Reading a Nanobody Interface with Initiation Factor IF-1

The target is translation initiation factor IF-1 from a Candidatus Parcubacteria bacterium: MSNQDKEGKIILNGIVIESLPDTHFRVQLEDGAVLLAYMSGKMKYNRIRIYVGDKVEIELDSYGGKPKLIRRK

The starting binder is a nanobody of 119 residues: QVQLVESGGGLVQAGGSLRLSCAASGITSSLSRGGWYRQAPGKERELVAGIFSSGSTAYYADSVKGRFTISRDNAKNTVYLQMNSLKPEDTAVYYCAAGGEEDLALSYWGQGTQVTVSS

The site combines target strand residues, including Leu12, His24, Arg26, Leu29 and Ala33 to Tyr38, with loop residues Ile10, Asp31 and Leu60 to Pro67. The nanobody's CDR2 lies near Leu29 and Asp31, its CDR3 spans from Arg26 to Gly64, and its framework meets Ser62 to Gly64. Numbering is sequential along each chain and follows no antibody scheme.

All structures and binding changes here are computed predictions, not observations. Each mutant is built from and compared with the reference, the best design so far. Substitutions are always in the binder.

Problem 1. Ser54 grazes target Asp31 and Ala33, Tyr59 packs against target Ile10 and Leu60, and Glu101 touches target Val34. What follows from Ser54→Ala, Tyr59→Ser and Glu101→Leu?

Solution. Computed binding goes down, and no reliable pose emerges. Serine probably cannot cover the hydrophobic patch under the tyrosine, though any of the three substitutions could be responsible.

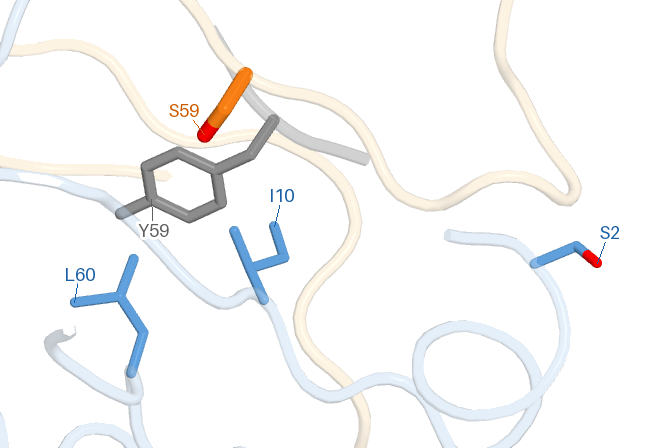
Tyr59→Ser near target Ser2, Ile10 and Leu60, with the old side chain gray, the new one orange and target residues blue. Each close-up shows one of several predicted models, with close polar atoms joined by dashes; the text goes by what most predictions agree on, which may be fewer bonds.

Problem 2. Arg33 in CDR1 brushes target Leu60, Gly65 and Pro67. What if Arg33→Ser accompanies Tyr59→Leu, over target Ile10 and Leu60?

Solution. The mutant is inferior by the score, and its placement is uncertain. Leucine keeps position 59 hydrophobic but may lack the ring's reach; losing the arginine could equally matter.

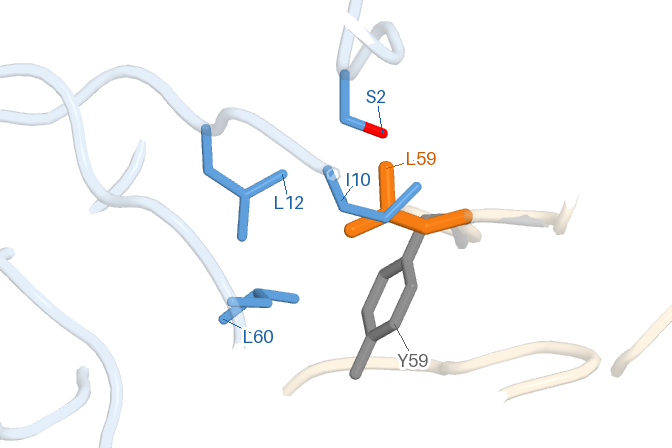
Tyr59→Leu, laid onto the reference pose, with target Ile10, Leu12 and Leu60.

Problem 3. How do Arg33→Gly, at the edge of target Leu60, Gly65 and Pro67, and Glu101→Pro, beside target Val34, fare together?

Solution. The pair is predicted to destabilize the complex, leaving no trustworthy pose. Glycine loosens a backbone and proline restricts it, so either might reshape its loop.

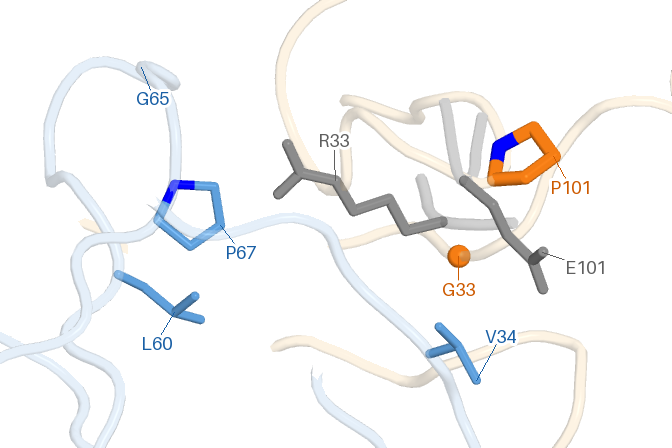
Arg33→Gly and Glu101→Pro with target Val34, Leu60, Gly65 and Pro67.

Problem 4. Glu102 in CDR3 forms a salt bridge with target Arg26. What does Glu102→Asp do alone?

Solution. It is expected to reduce affinity, and the binder cannot be placed with confidence. Aspartate keeps the charge but is one carbon shorter, which may matter in this version of the loop.

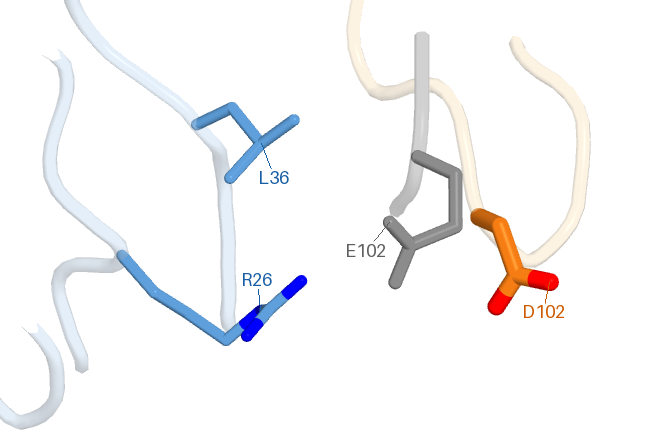
Glu102→Asp, laid onto the reference pose, with target Arg26 and Leu36.

Problem 5. Thr57 in CDR2 rests on target Asp31 and hydrogen-bonds to it through both side chain and backbone. What comes of Thr57→Ile?

Solution. Computed binding is essentially unchanged. Isoleucine keeps the backbone bond and packs against target Leu29 and Asp31. The hydroxyl's bond disappears, as do binder Ser56's bond to Asp31 and the Glu102 salt bridge, so new packing seems to offset polar losses.

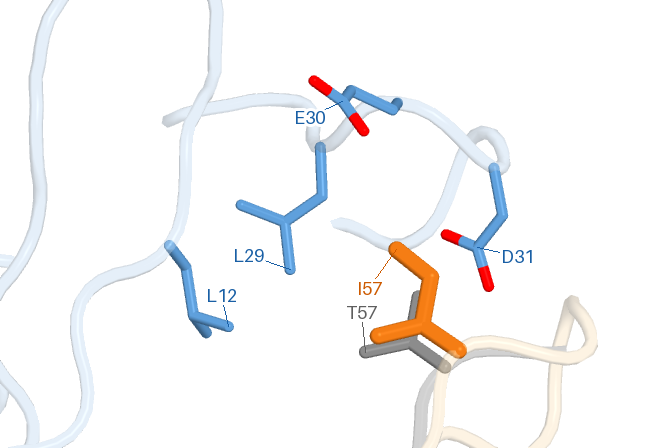
Thr57→Ile with target Leu12, Leu29, Glu30 and Asp31.

Problem 6. Ala58 has no steady target contact, Glu102 pairs with target Arg26, and Ala105 sits on target Gly65. What is the effect of Ala58→Thr, Glu102→Asp and Ala105→Gly?

Solution. The modelled interface improves, and this mutant becomes the reference. Thr58's backbone bonds to target Ser2, Asp102 holds the salt bridge, and Gly105 only skims the target loop. Binder Glu101 gains a backbone bond to Arg26, while Ser56 loses its bond to Asp31. Since Asp102 alone fared worse, its effect evidently depends on context; perhaps glycine lets CDR3 settle within the shorter acid's reach.

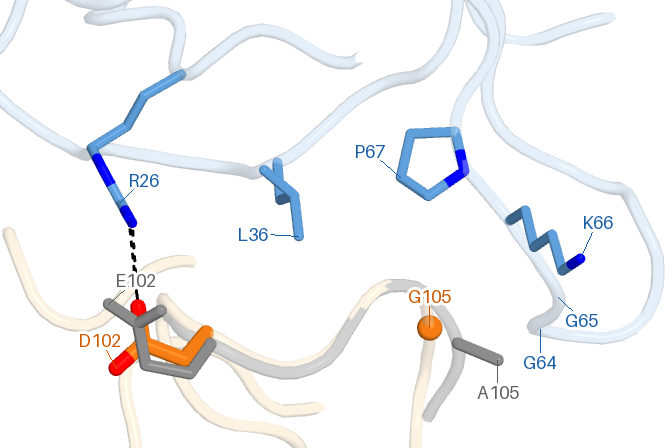
Ala105→Gly and Glu102→Asp with target Arg26, Leu36 and Gly64 to Pro67.

Problem 7. Ser54 makes only glancing contact with target Asp31 and Ala33. How does Ser54→Tyr compare?

Solution. The two are level by the score, so serine stays. The ring lies against target Gly32 and Ala33, suggesting an edge position with room for bulk but little reward for it.

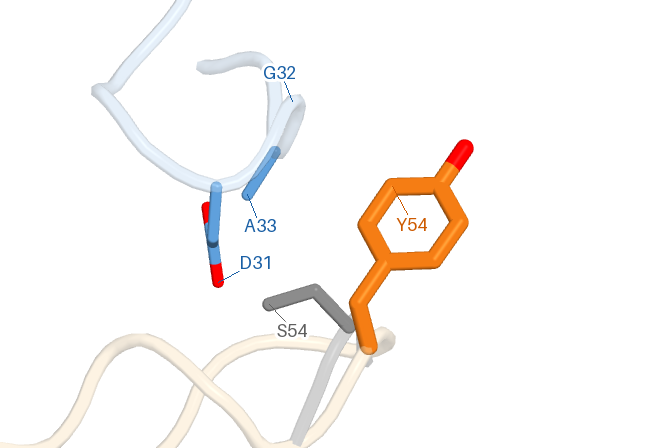
Ser54→Tyr with target Asp31, Gly32 and Ala33.

Problem 8. Phe52 covers target Leu12, Leu29, Ala33 and Leu35; Thr57 bonds to target Asp31; Leu104 nestles among target His24, Leu36, Ala37 and Lys66. What happens with Phe52→Gln, Thr57→Ile and Leu104→His?

Solution. Computed binding goes down sharply, with no dependable pose. Ile57 was neutral earlier, so suspicion falls on the polar groups brought into two largely hydrophobic contacts.

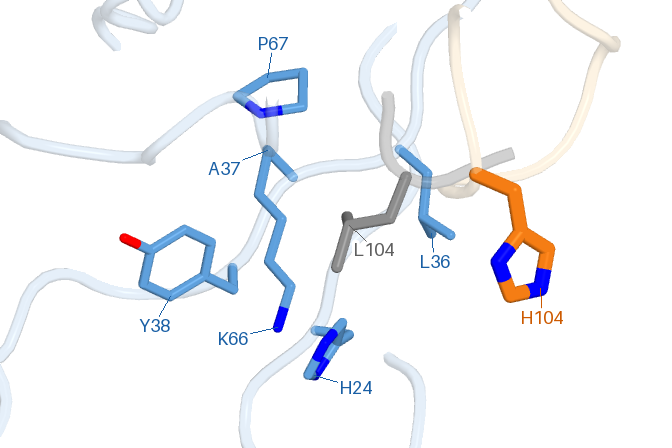
Leu104→His, laid onto the reference pose, with target His24, Leu36, Ala37, Tyr38, Lys66 and Pro67.

Problem 9. Leu106 in CDR3 packs against target Gly64, and their backbones share a hydrogen bond. What does Leu106→Met change?

Solution. It is predicted to stabilize the complex and is carried forward. Both Gly64 contacts persist, and binder Leu47 now packs against target Ser62. The unbranched, flexible methionine may let the loop seat more closely, although the local contacts reveal no difference.

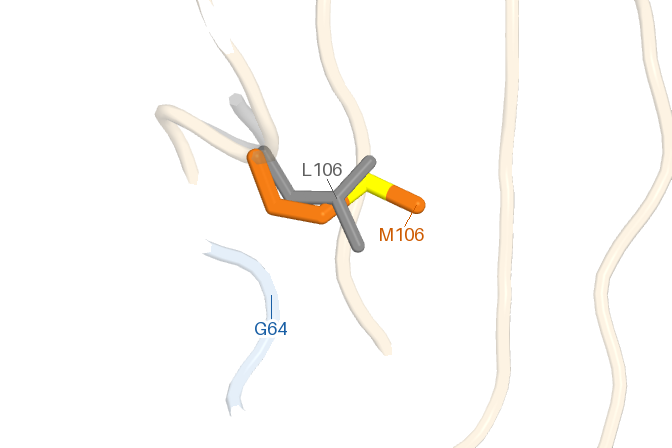
Leu106→Met with target Gly64.

Problem 10. Ser32 in CDR1 has no lasting contact with the target. What is expected of Ser32→Asn?

Solution. Predicted affinity holds steady, and the reference stands. Asparagine bonds to the backbone of target Val34, but that may only repay the cost of giving up bonds to water.

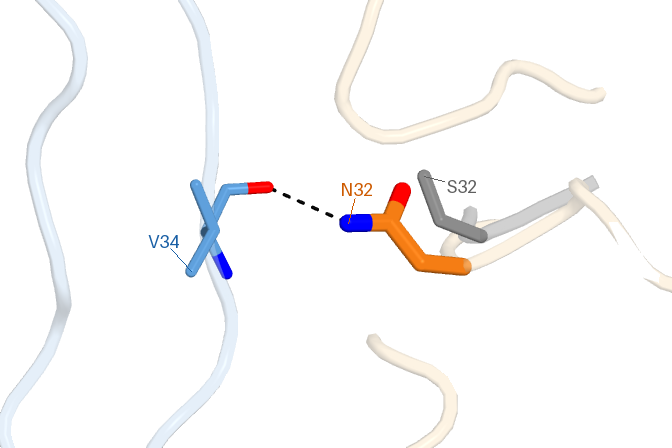
Ser32→Asn with target Val34.

Problem 11. Phe52 lies on target Leu12, Leu29, Ala33 and Leu35, and Leu104 on target His24, Leu36, Ala37 and Lys66. How do Phe52→Leu and Leu104→Ile perform?

Solution. The modelled interface deteriorates. Leu52 touches target Leu29, Asp31 and Ala33 but misses Leu12 and Leu35, while Ile104 keeps only Leu36 and Lys66. Contacts elsewhere are both gained and lost. Both substitutions are hydrophobic, so shape probably matters at one or both positions.

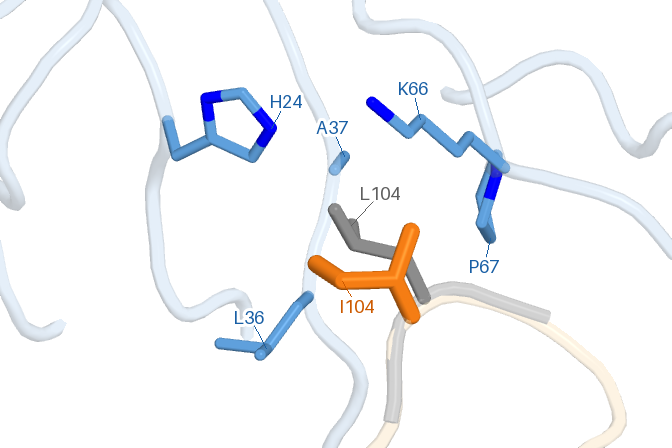
Leu104→Ile with target His24, Leu36, Ala37, Lys66 and Pro67.

Problem 12. Ser54 grazes target Asp31 and Ala33, Leu104 sits between target His24, Leu36, Ala37 and Lys66, and Gly105 skims target Gly64 to Pro67. What results from Ser54→Tyr, Leu104→Tyr and Gly105→Thr?

Solution. The mutant is far inferior by the score and finds no convincing pose. Tyr54 was tolerated before, so crowding at 104, 105 or both is the likelier cause.

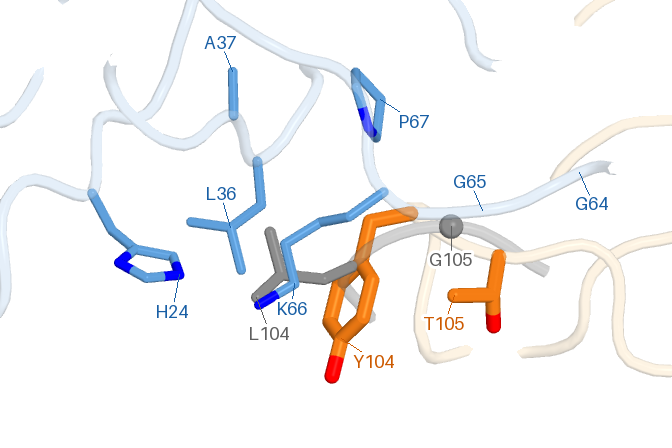
Leu104→Tyr and Gly105→Thr with target His24, Leu36, Ala37 and Gly64 to Pro67.

Problem 13. Phe52 covers the patch around target Leu29, Glu101 touches target Val34, and Asp102 pairs with target Arg26. What about Phe52→Ser, Glu101→Ala and Asp102→Gly?

Solution. They are expected to reduce affinity greatly, and the binding geometry is unresolved. Removing both an aromatic ring and the salt bridge's acid plausibly explains this, though their shares are unknown.

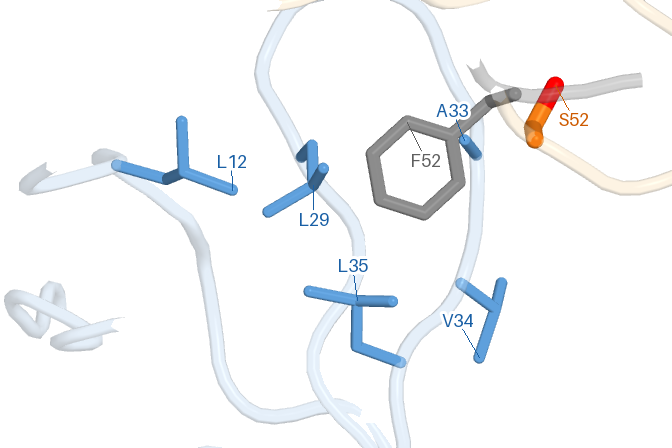
Phe52→Ser with target Leu12, Leu29, Ala33, Val34 and Leu35.

Problem 14. Arg33 brushes target Leu35, Leu60 and Pro67, Asp103 brushes target Leu36, and Met106 holds target Gly64. Where do Arg33→Trp, Asp103→Arg and Met106→Tyr lead?

Solution. They are predicted to destabilize the complex severely, and no pose is credible. Two large rings may not fit, and the charge reversal could be unwelcome near target Arg26 and Lys66.

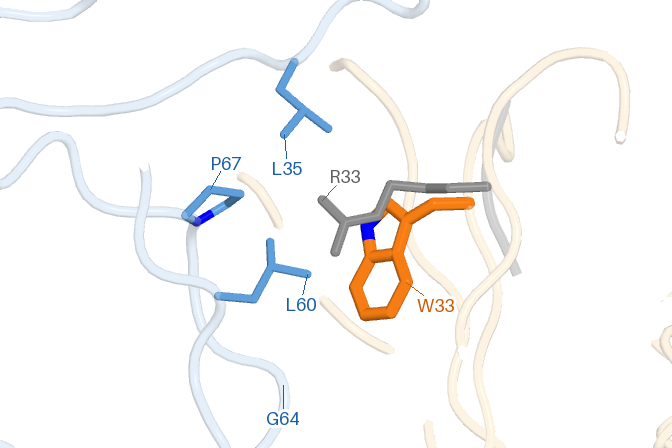
Arg33→Trp with target Leu35, Leu60, Gly64 and Pro67.

Problem 15. Gly34 in CDR1 makes no steady target contact, and Glu101 packs against target Val34. What do Gly34→Ile and Glu101→Phe bring?

Solution. Computed binding goes up, giving a new reference. Ile34 also stays clear of the target, Phe101 bonds to target Arg26 through its backbone, and binder Leu47 gains packing on target Leu60. Isoleucine might brace the nanobody internally, but the contacts do not single out either substitution.

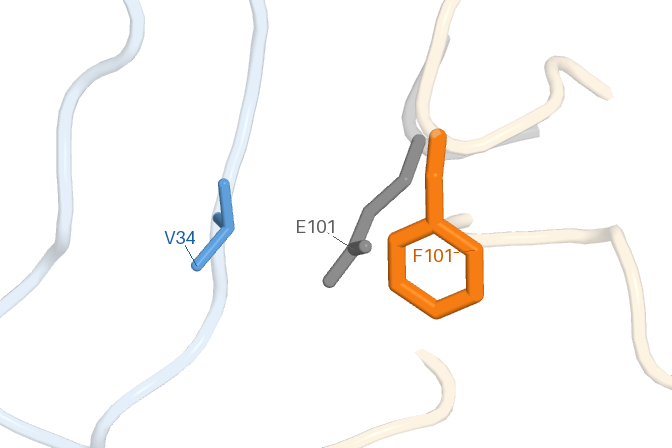
Glu101→Phe with target Val34.

Problem 16. Ser32 now grazes target Val34, Gly99 in CDR3 has no steady target contact, and Phe101's backbone bonds to target Arg26. How do Ser32→Asn, Gly99→Asn and Phe101→Arg fare?

Solution. The trio is expected to enhance affinity and is kept. Asn32 bonds to the target Val34 backbone, and Asn99 remains off the target. Arg101 retains the backbone bond while placing a like charge near Arg26. Given that potential repulsion and Asn32's earlier neutrality, the contacts leave the gain unexplained.

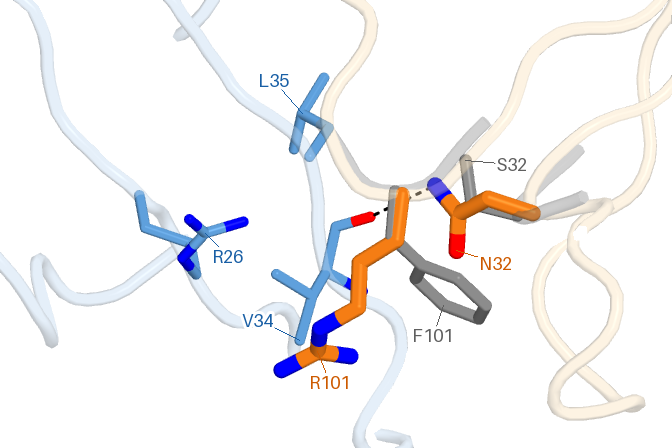
Phe101→Arg and Ser32→Asn with target Arg26, Val34 and Leu35.

Problem 17. Phe52 packs against target Leu12, Leu29 and Ala33, Leu104 against target His24, Leu36, Ala37, Lys66 and Pro67, and Gly105 skims the target loop. What follows from Phe52→Leu, Leu104→Met and Gly105→Leu?

Solution. The modelled interface deteriorates markedly. Leu52 packs only on target Ala33 and Leu35, although Met104 adds Tyr38 and Leu105 presses on Gly65 and Lys66. Binder Arg101 loses its bond to Arg26, and Trp109 its packing on Gly64. Bulk at 105 may displace CDR3, compounding the loss of the ring.

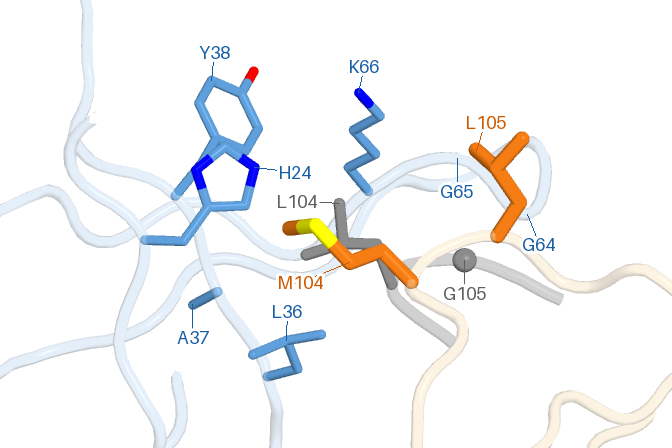
Leu104→Met and Gly105→Leu with target His24, Leu36 to Tyr38 and Gly64 to Lys66.

Problem 18. Asn32 bonds to the target Val34 backbone, Gly105 skims target Gly64 to Pro67, and Met106 holds target Gly64. What comes of Asn32→Arg, Gly105→Ala and Met106→Thr?

Solution. Computed binding goes down steeply. Arg32 finds no steady partner, Ala105 packs on target Gly65, and Thr106 adds a hydrogen bond to Gly64. Binder Phe52 and Asp103 gain contact with target Leu35, but Tyr37 leaves target Tyr63, and both Arg101 and Asp102 lose their bonds to Arg26. A shifted CDR3 may cost more than the local gains repay.

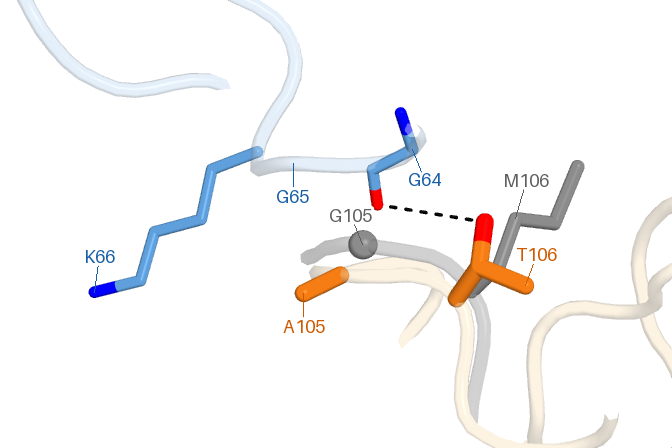
Gly105→Ala and Met106→Thr with target Gly64, Gly65 and Lys66.

The best design overall is the mutant of Problem 16: QVQLVESGGGLVQAGGSLRLSCAASGITSSLNRIGWYRQAPGKERELVAGIFSSGSTTYYADSVKGRFTISRDNAKNTVYLQMNSLKPEDTAVYYCAANGRDDLGMSYWGQGTQVTVSS

It carries Ser32→Asn, Gly34→Ile, Ala58→Thr, Gly99→Asn, Glu101→Arg, Glu102→Asp, Ala105→Gly and Leu106→Met. It is far superior to the start by the score, and its interface is predicted with moderate confidence.

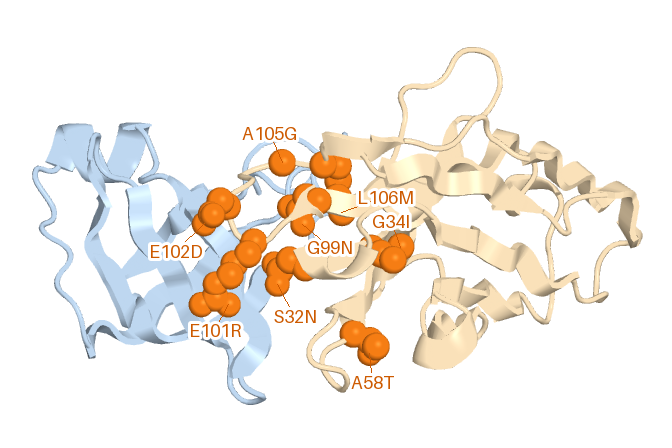
The final complex, with the target pale blue, the binder pale orange and side chains that differ from the start as orange spheres.

For this target, the predictions favor aromatic cover of its hydrophobic face: binder Phe52 over target Leu12, Leu29 and Ala33, and Tyr59 over Ile10, Leu12 and Leu60. In CDR3 they favor leucine at 104 between target His24, Leu36 and Lys66, an acid at 102 facing Arg26, glycine at 105 alongside Asp102, and methionine at 106 against Gly64. Framework residues Tyr37, Glu44, Arg45, Leu47 and Trp109 grip target Ser62 to Gly64 and were never varied. Positions 54 and 57 accept larger side chains without predicted gain.

The predictions argue against shrinking the rings at 52 and 59, replacing Leu104 or Arg33, adding bulk at 105, or giving up the contacts with target Arg26. Most of these warnings come from combined substitutions, so the cost of each alone remains uncertain.